Stepwise substitutions in an antibody Fv against a Nitrobacteraceae toxin

The starting design is an antibody Fv of 225 residues, modelled against a toxin from Nitrobacteraceae. All structures and binding outcomes here are computed estimates, and none has been measured. Numbering runs sequentially along each chain and follows no antibody scheme.

Target: MQSSRLLRPQAREDALEIWQYIAADNETAASALLHRFDRAVQTLATNPFAGRERAELGPGIRSFPVGNYILFYVPAANAVEVVRILHAARDITTEDLG

Starting design: VH: QITLKESGPTLVKPTQTLTLTCTFSGFSFSSKYGLLSWIRQPPGKALEWLASINGKDRKYYNPSLKSRLTVTKDTSKNQVVLTMTNMDPVDTATYYCARPGVDGYAYWGQGTLVTVSS VL: DIQMTQSPSSLSTSVGDRVTITCRASQDIFSSLAWYQQKPGKAPKLLIYDASSLESGVASRFSGSGSGTDFTFTISSLQPEDVATYFCQQNYESPFTFGQGTKLEIK

Predicted starting complex, target first:
């Protein structure tokens, strides 16, 4: 992903694990999903407040959906820091972000 | 090729416990992103999500039914098991095992109709 | 939970006609919506994901649009094999909730 430097280490591990999971069935779909993550992160970097506020998960936390996955991030000046990438079917708590 | 197949009784009496098994193949169920779900559909009605389990044994339940549901997995047998207690005629439905893809639920078993009747 | 409300509940129309079905979410789900086709005795089949993207192998007469809370599913020219129940599902947050379905029949 071109936006890899905007991801915390745990979020980069999340993206790799998601890619491996999807690629076991369909490598083309897995790579396409990473491109969708990359485009979403680039869009959020230019519009950091586009996602939904998730203050219950921590200060400054916002969420933005991509497929069955959710990008959790904190805004910064003309940038974002992606904290985690989690499956939308999960009941998300502060522990999941940790 | 990913496959899912439900098995279990087709008839149960009111108050009995239902146990359903989903046997799956064609994918590894060891990732926290690997998810299998139980979804039911009463005749002529909307689908209703019941429970999910991921490859790391984290479990999710529909809050309205949580006290009646248990989902477990046996990765050595490629199986996920749903248990639902205190069955009632309103629980008559087709029960599906399903797996999310990149978007939505891309993979479904053929379903099994469970009738709850005296 | 996010409630999904579908309209109409049933529809009877002719081969070649344009079919339109709507789905409303009780809160903003961005574009995280899927459309399914279900024929009697069969499991649901995914047709449309991300509100407007066509699943691989699905005929181009099927399409979807919308974002936020209001979504539309369209069959541009109804074919005999399209007789089925169609329903939406949000995949924005657990529990993934479904519309009640629209039964489509041919006159």
């Amino acid at each position: 992903m071109q936006s890899s430097r905007l991801l915390r280490p745990q979020a980069r591990e999340d993206a790799l694990e998601i890619w491996q999971y999807i690629a076991a069935d369909n490598e083309t779909a897995a790579s396409a999903l990473l491109h969708r993550f990359d485009r979403a992160v680039q869009t959020l970097a230019t519009n950091p407040f586009a996602g939904r506020e998730r203050a219950e998960l921590g200060p400054g936390i916002r969420s933005f959906p991509v497929g069955n996955y959710i990008l959790f991030y904190v805004p910064a000046a003309n940038a974002v820091e992606v904290v985690r990438i989690l499956h939308a079917a999960r009941d998300i708590t502060t522990e999941d972000l940790g | 090729q990913i496959t899912l197949k439900e098995s279990g009784p087709t008839l149960v009496k009111p108050t009995q416990t239902l146990t359903l098994t989903c046997t799956f193949s064609g994918f590894s169920f060891s990732s926290k992103y690997g998810l299998l779900s139980w979804i039911r559909q009463p005749p002529g009605k909307a689908l209703e999500w019941l429970a999910s389990i991921n490859g790391k044994d984290r479990k999710y339940y529909n809050p309205s039914l949580k006290s009646r549901l248990t989902v477990t997995k046996d990765t050595s047998k490629n199986q996920v098991v749903l248990t639902m207690t205190n069955m009632d005629p309103v629980d008559t439905a087709t029960y599906y095992c399903a797996r999310p893809g990149v978007d939505g639920y891309a993979y479904w078993g053929q379903g099994t109709l469970v009738t709850v009747s005296s | 939970d996010i409630q999904m409300t579908q309209s109409p509940s049933s529809l009877s129309t002719s081969v070649g006609d344009r079919v339109t079905i709507t789905c409303r979410a009780s809160q903003d789900i961005f574009s995280s919506l899927a459309w399914y086709q279900q024929k009697p005795g069969k499991a649901p089949k995914l047709l449309i994901y991300d509100a407007s993207s066509l699943e691989s192998g699905v005929a181009s007469r099927f399409s979807g649009s919308g974002s936020g809370t209001d979504f539309t599913f369209t069959i541009s020219s109804l074919q005999p094999e399209d007789v089925a129940t169609y329903f939406c599902q949000q995949n924005y947050e657990s529990p993934f909730t479904f519309g009640q379905g629209t039964k489509l029949e041919i006159k």

The heavy chain lies across a helical patch of the target. In CDR-H1, heavy-chain Tyr33 nestles among target Asp14, Glu17, Ile18 and Tyr21, hydrogen bonding to Asp14 and the backbone of target Ile85. In CDR-H3, heavy-chain Arg99 hydrogen bonds to target Tyr21, while heavy-chain Asp103 joins light-chain Asp50 in pairing with target Arg36. Light-chain Phe30 and Tyr92 cover a neighbouring strand at target Pro65. This design is the current lead until a step improves on it.

1. As a result of changing heavy-chain valine 102 to leucine, predicted affinity decreases sharply. In CDR-H3, valine rests against target Leu33. Leucine meets target Ile22 instead, and its backbone bonds to target Asn68, while heavy-chain Ser31 loses its hydrogen bond to target Glu17. Both side chains are hydrophobic, so the likely problem is shape. Valine stays.

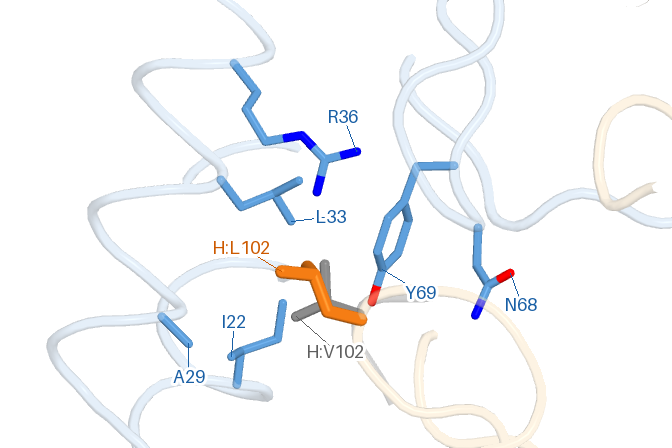
Heavy-chain valine 102 to leucine near target Ile22, Leu33 and Asn68, with the old side chain gray, the new one orange and target residues blue. Throughout, dashed lines are the polar contacts of just the one model drawn; a bond that most other predictions lack is treated as absent in the text.

2. Heavy-chain glycine 101 to serine, together with light-chain serine 32 to lysine, brings a large predicted loss in complex formation. The CDR-H3 glycine has no lasting target contact, and the CDR-L1 serine only grazes target Pro65 and Gly67. The variant cannot be placed reliably on the target, so there are no new contacts to interpret and neither substitution can be singled out. Both are dropped.

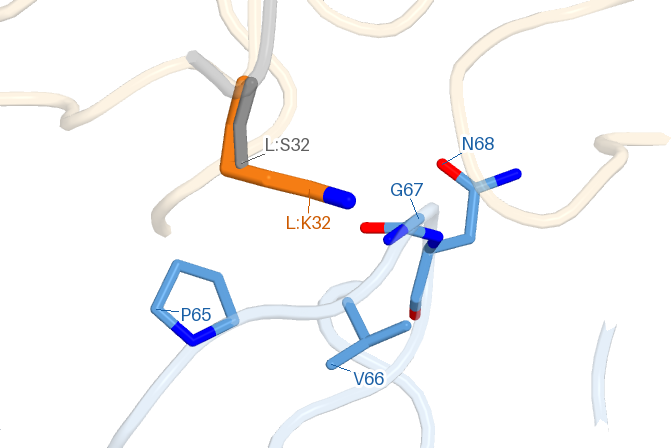
Light-chain serine 32 to lysine, overlaid on the earlier design's pose beside target Pro65, Gly67 and Asn68.

3. For binding to the target, heavy-chain leucine 35 to isoleucine is predicted to be beneficial. Leucine at this CDR-H1 position only brushes target Tyr21 and His87, whereas isoleucine settles against His87. The backbone of heavy-chain Val102 also gains a hydrogen bond to target Tyr69, although heavy-chain Tyr33 leaves that ring. Branching nearer the backbone may fit these surroundings better. The variant becomes the current lead.

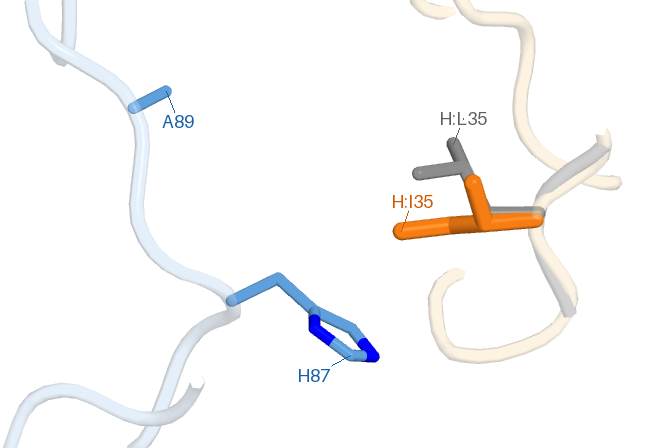
Heavy-chain leucine 35 to isoleucine, with target His87 and Ala89.

4. Heavy-chain tyrosine 33 to phenylalanine and tyrosine 60 to phenylalanine are evaluated together, and the prediction is unfavorable. Phe33 keeps much of the ring's packing but, lacking a hydroxyl, cannot bond to target Asp14 or the Ile85 backbone. In CDR-H2, the ring at position 60 moves from target Ala89 to Asp91, and the antibody shifts on the target. Either substitution could contribute, and both tyrosines stay.

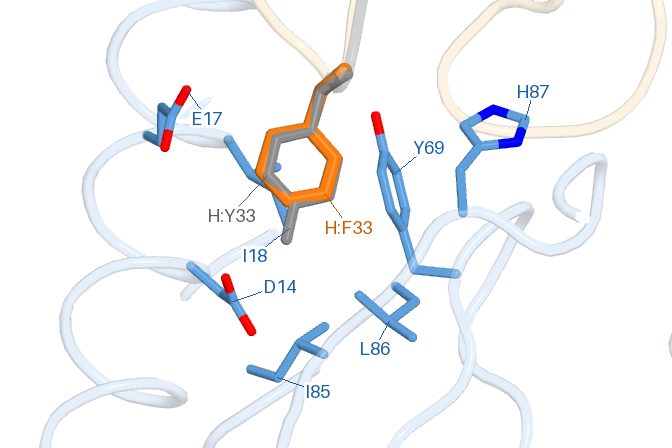
Heavy-chain tyrosine 33 to phenylalanine among target Asp14, Glu17, Ile18 and Ile85.

5. Here is the call for light-chain glutamate 93 to alanine: predicted binding is far down. This CDR-L3 glutamate forms salt bridges with target Arg52 and Arg90 and lies against the latter. Alanine, short and uncharged, keeps no consistent contact. The arginines probably miss their acidic partner, and the current lead keeps glutamate.

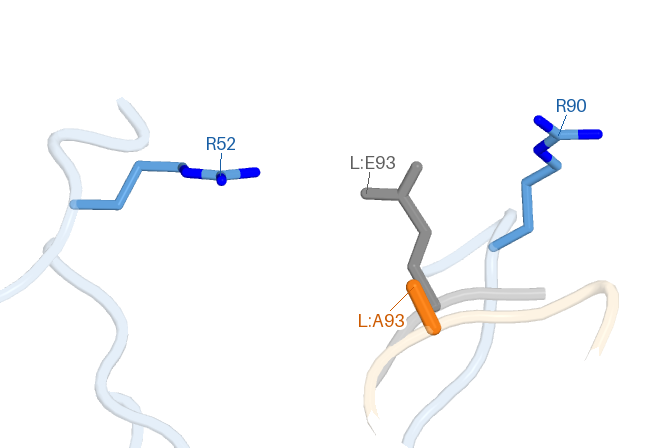
Light-chain glutamate 93 to alanine, with target Arg52 and Arg90.

6. As a result of changing heavy-chain proline 100 to serine, modelled affinity decreases. Neither residue makes more than glancing contact from this CDR-H3 position. Elsewhere, heavy-chain Ser31 loses its bond to target Glu17, and heavy-chain Tyr33 trades packing at target Asp14 and Ile85 for Tyr69. Proline restricts the backbone, so it may help by holding the loops in shape. It is retained.

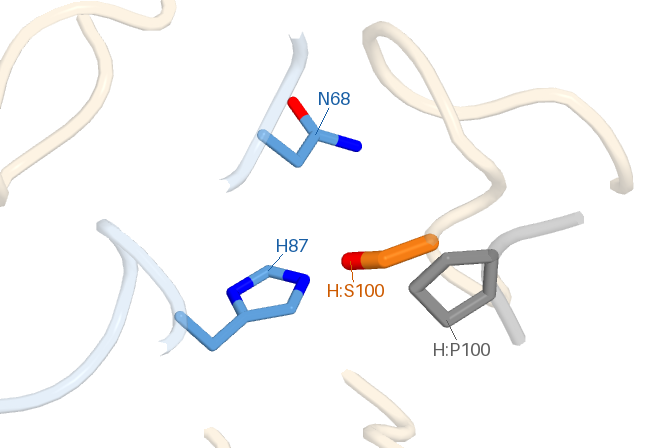
Heavy-chain proline 100 to serine near target Asn68 and His87.

7. For heavy-chain lysine 32 to arginine, the computed consequence is a gain in binding. The CDR-H1 lysine forms salt bridges with target Asp14 and Glu17, close to the like charge of target Arg84. Arginine remains near Arg84 and gives up those bridges, so the contacts do not explain the gain. Arg32 joins Ile35 in the heavy chain of the current lead.

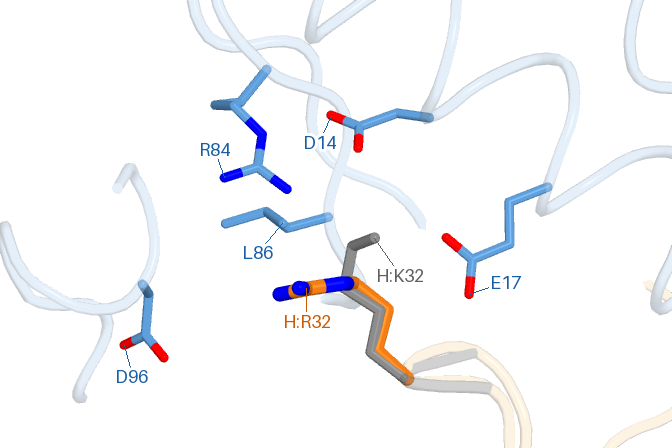
Heavy-chain lysine 32 to arginine, with target Asp14, Glu17 and Arg84.

8. For binding to the target, heavy-chain arginine 58 to lysine with light-chain phenylalanine 96 to tryptophan is predicted to be strongly detrimental. From CDR-H2, arginine pairs with target Asp91 and Asp96 and bonds to the Asp91 backbone, whereas lysine scarcely reaches Asp91. In CDR-L3, tryptophan extends the contact with target Ala88 to Ala89. Losing arginine's broad hydrogen-bonding tip is a plausible cost, but the larger ring may also matter. Neither is kept.

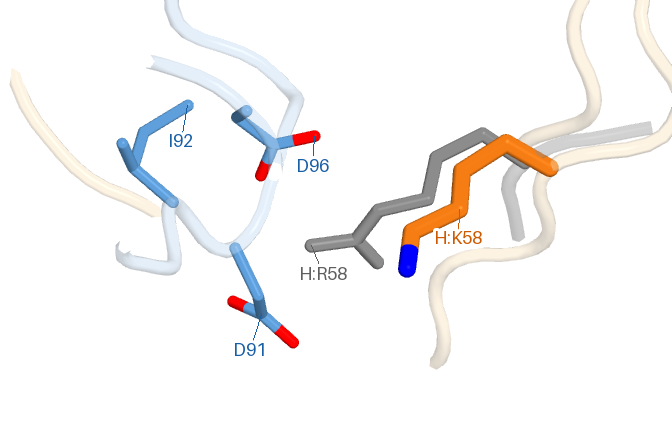
Heavy-chain arginine 58 to lysine beside target Asp91, Ile92 and Asp96.

9. Heavy-chain tyrosine 60 to phenylalanine is evaluated alone, and the prediction is strongly unfavorable. The ring leaves target Ala89 for Arg90 and Asp91, and the antibody sits differently. Heavy-chain Arg58 loses its salt bridge to target Asp91, and heavy-chain Tyr33 loses hold of target His87. The hydroxyl shows no bond to the target, but it may help position the ring. Tyrosine stays.

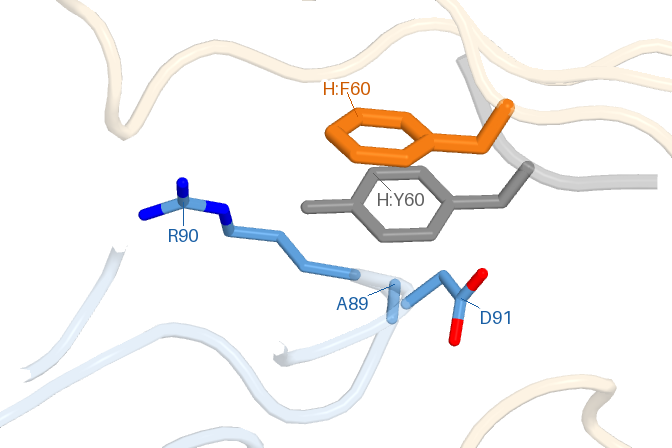
Heavy-chain tyrosine 60 to phenylalanine, with target Ala89, Arg90 and Asp91.

10. Here is the call for heavy-chain arginine 58 to lysine plus tyrosine 60 to phenylalanine: expected binding is steeply down. Lysine pairs with target Asp96 but loses Asp91 and approaches the positive charge of target Arg90. Phenylalanine again abandons target Ala89, here for Arg90. Since that substitution is very costly alone, lysine's share is unclear. The current lead is unchanged.

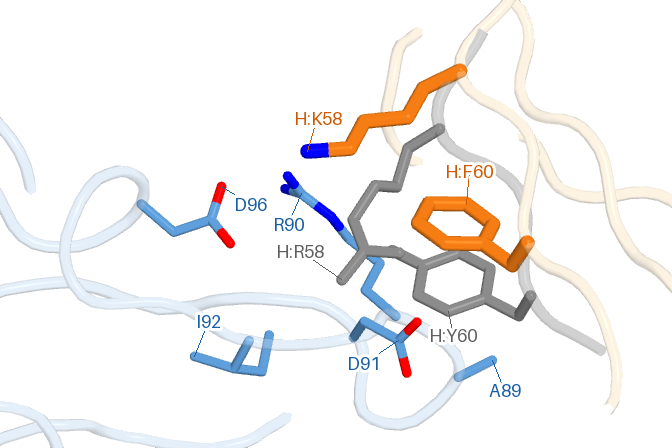
Heavy-chain arginine 58 to lysine and tyrosine 60 to phenylalanine near target Ala89, Arg90, Asp91 and Asp96.

11. As a result of combining heavy-chain tyrosine 60 to phenylalanine with light-chain phenylalanine 96 to tryptophan, predicted affinity decreases. Heavy-chain Phe60 moves as in step 9. Tryptophan adds contact with target Asn68, His87 and Ala89 and bonds to the backbone of target Ala88. This may explain why the loss is milder than with Phe60 alone, but the pair is still discarded.

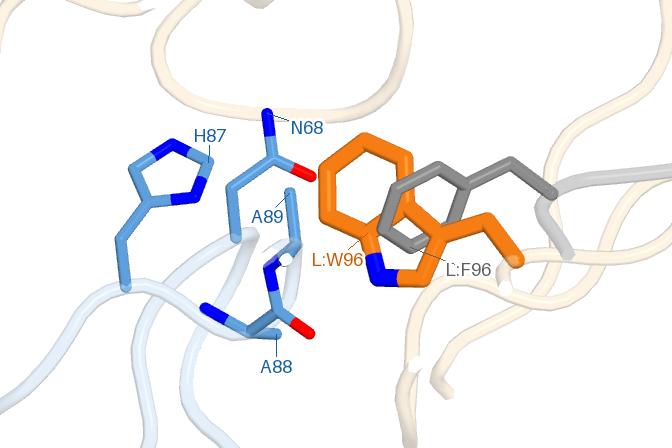
Light-chain phenylalanine 96 to tryptophan among target Asn68, His87, Ala88 and Ala89.

12. Heavy-chain glycine 34 to alanine, together with heavy-chain isoleucine 35 to leucine, brings a predicted gain in complex formation. Glycine only skims target Tyr21, while alanine's methyl group rests against it. The restored leucine holds target His87 as isoleucine does, though heavy-chain Val102 loses its backbone bond to target Tyr69. The pair may fill the space beneath CDR-H1 better, but their effects are not separated here. Both enter the current lead.

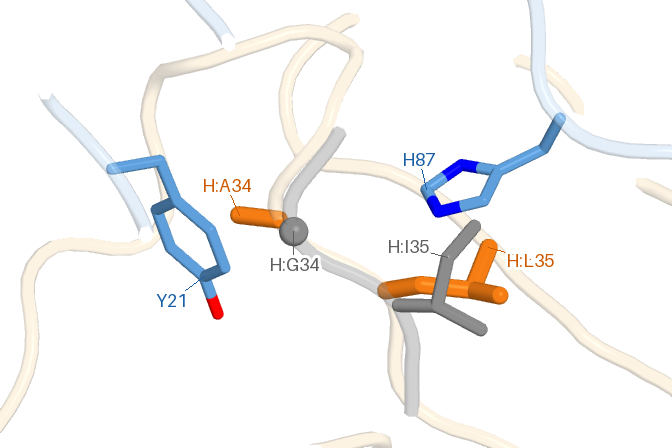
Heavy-chain glycine 34 to alanine and isoleucine 35 to leucine, with target Tyr21 and His87.

13. For binding to the target, light-chain glutamate 93 to tyrosine is computed to be detrimental. Tyrosine preserves the packing against target Arg90 but cannot replace the salt bridge to target Arg52. Set beside alanine's larger loss on an earlier lead, this suggests that both bulk and negative charge matter. Glutamate stays.

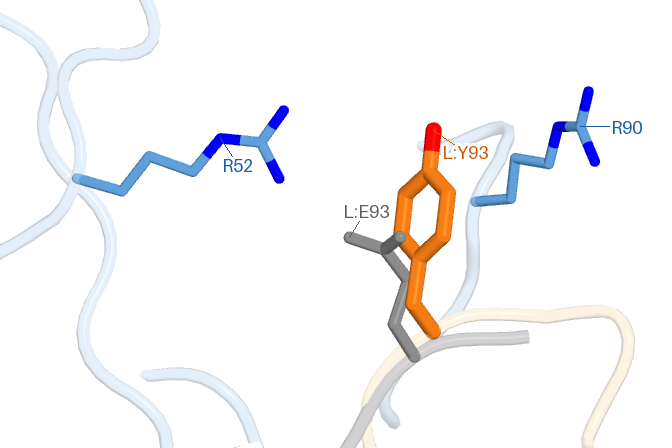
Light-chain glutamate 93 to tyrosine beside target Arg52 and Arg90.

14. Heavy-chain arginine 58 to phenylalanine and glycine 101 to methionine are evaluated together, and the prediction is strongly unfavorable. Where glycine hardly meets target Ile22, methionine lies against Tyr21, Ile22 and Asp25. Phenylalanine, however, finds no stable contact and forfeits the salt bridges to target Asp91 and Asp96. Heavy-chain Asp103 also parts from target Gly67 and Asn68. Lost charge pairing, a crowded CDR-H3 or both could be responsible, and neither substitution is kept.

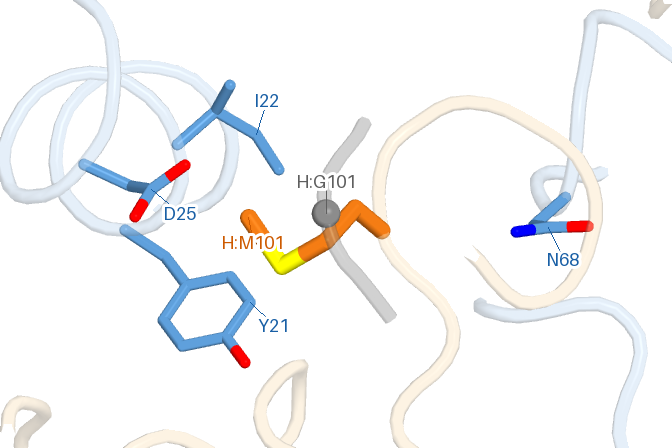
Heavy-chain glycine 101 to methionine near target Tyr21, Ile22, Asp25 and Asn68.

15. Here is the call for light-chain phenylalanine 96 to tryptophan alone: modelled binding is down. Either ring contacts just target Ala88, so the wider reach seen in step 11 does not recur. Heavy-chain Tyr33 gains packing at target Tyr21 and Leu86, but heavy-chain Ile2 and Tyr107 lose target Asp25. The value of the extra bulk seems to depend on the surrounding residues. Phenylalanine stays.

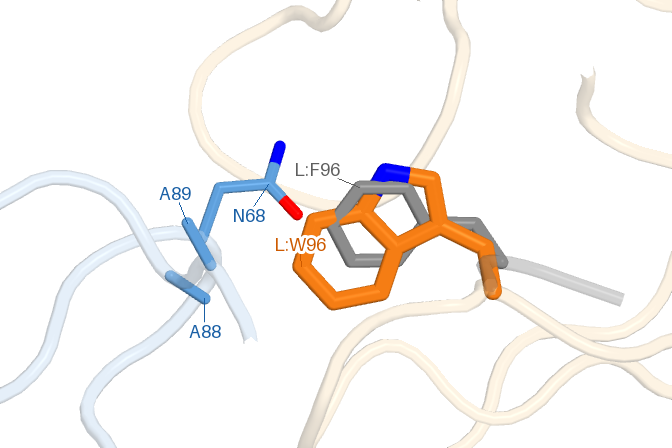
Light-chain phenylalanine 96 to tryptophan, with target Asn68, Ala88 and Ala89.

16. As a result of changing light-chain tyrosine 92 to leucine, predicted affinity decreases sharply. Both residues meet target Pro65 from CDR-L3, but with leucine, light-chain Ser32 and Asn91 lose their packing against target Gly67 and Asn68, respectively. The flat aromatic ring may suit proline better and support its neighbours. Tyrosine is retained.

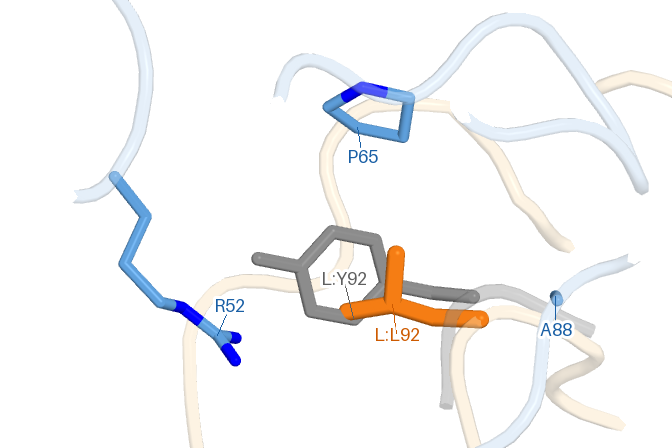
Light-chain tyrosine 92 to leucine near target Arg52, Pro65 and Ala88.

The best design is the lead from step 12: VH: QITLKESGPTLVKPTQTLTLTCTFSGFSFSSRYALLSWIRQPPGKALEWLASINGKDRKYYNPSLKSRLTVTKDTSKNQVVLTMTNMDPVDTATYYCARPGVDGYAYWGQGTLVTVSS VL: DIQMTQSPSSLSTSVGDRVTITCRASQDIFSSLAWYQQKPGKAPKLLIYDASSLESGVASRFSGSGSGTDFTFTISSLQPEDVATYFCQQNYESPFTFGQGTKLEIK

It differs from the start by heavy-chain lysine 32 to arginine and glycine 34 to alanine, with position 35 back at leucine. Its interface is modelled with confidence, and it is predicted to bind far better than the starting design.

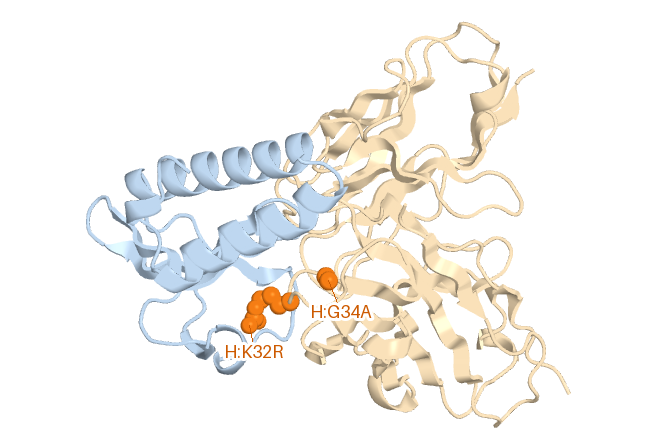
The whole final complex, with the target pale blue, the binder pale orange and the side chains that differ from the start as orange spheres.

Against the target's helical patch, the predictions favor a closely fitted CDR-H1. In the heavy chain, that means arginine at 32, for reasons the contacts leave open, tyrosine at 33 bonding to target Asp14, and alanine at 34 paired with leucine at 35 against target Tyr21 and His87. They also favor rigid proline at heavy-chain 100 and compact valine at 102.

Around the target's charged residues, they favor complementary partners: heavy-chain Arg58 facing target Asp91 and Asp96, and light-chain Glu93 facing target Arg52 and Arg90. Heavy-chain Asp103 and light-chain Asp50 similarly pair with target Arg36, though neither is varied. The preferred aromatics are heavy-chain Tyr60 on target Ala89, light-chain Tyr92 on target Pro65 and light-chain Phe96 on target Ala88. The predictions argue against breaking the charge pairs at heavy-chain 58 and light-chain 93, removing the hydroxyl at heavy-chain 60, replacing the ring at light-chain 92 with leucine, or adding bulk at heavy-chain 102 or light-chain 96.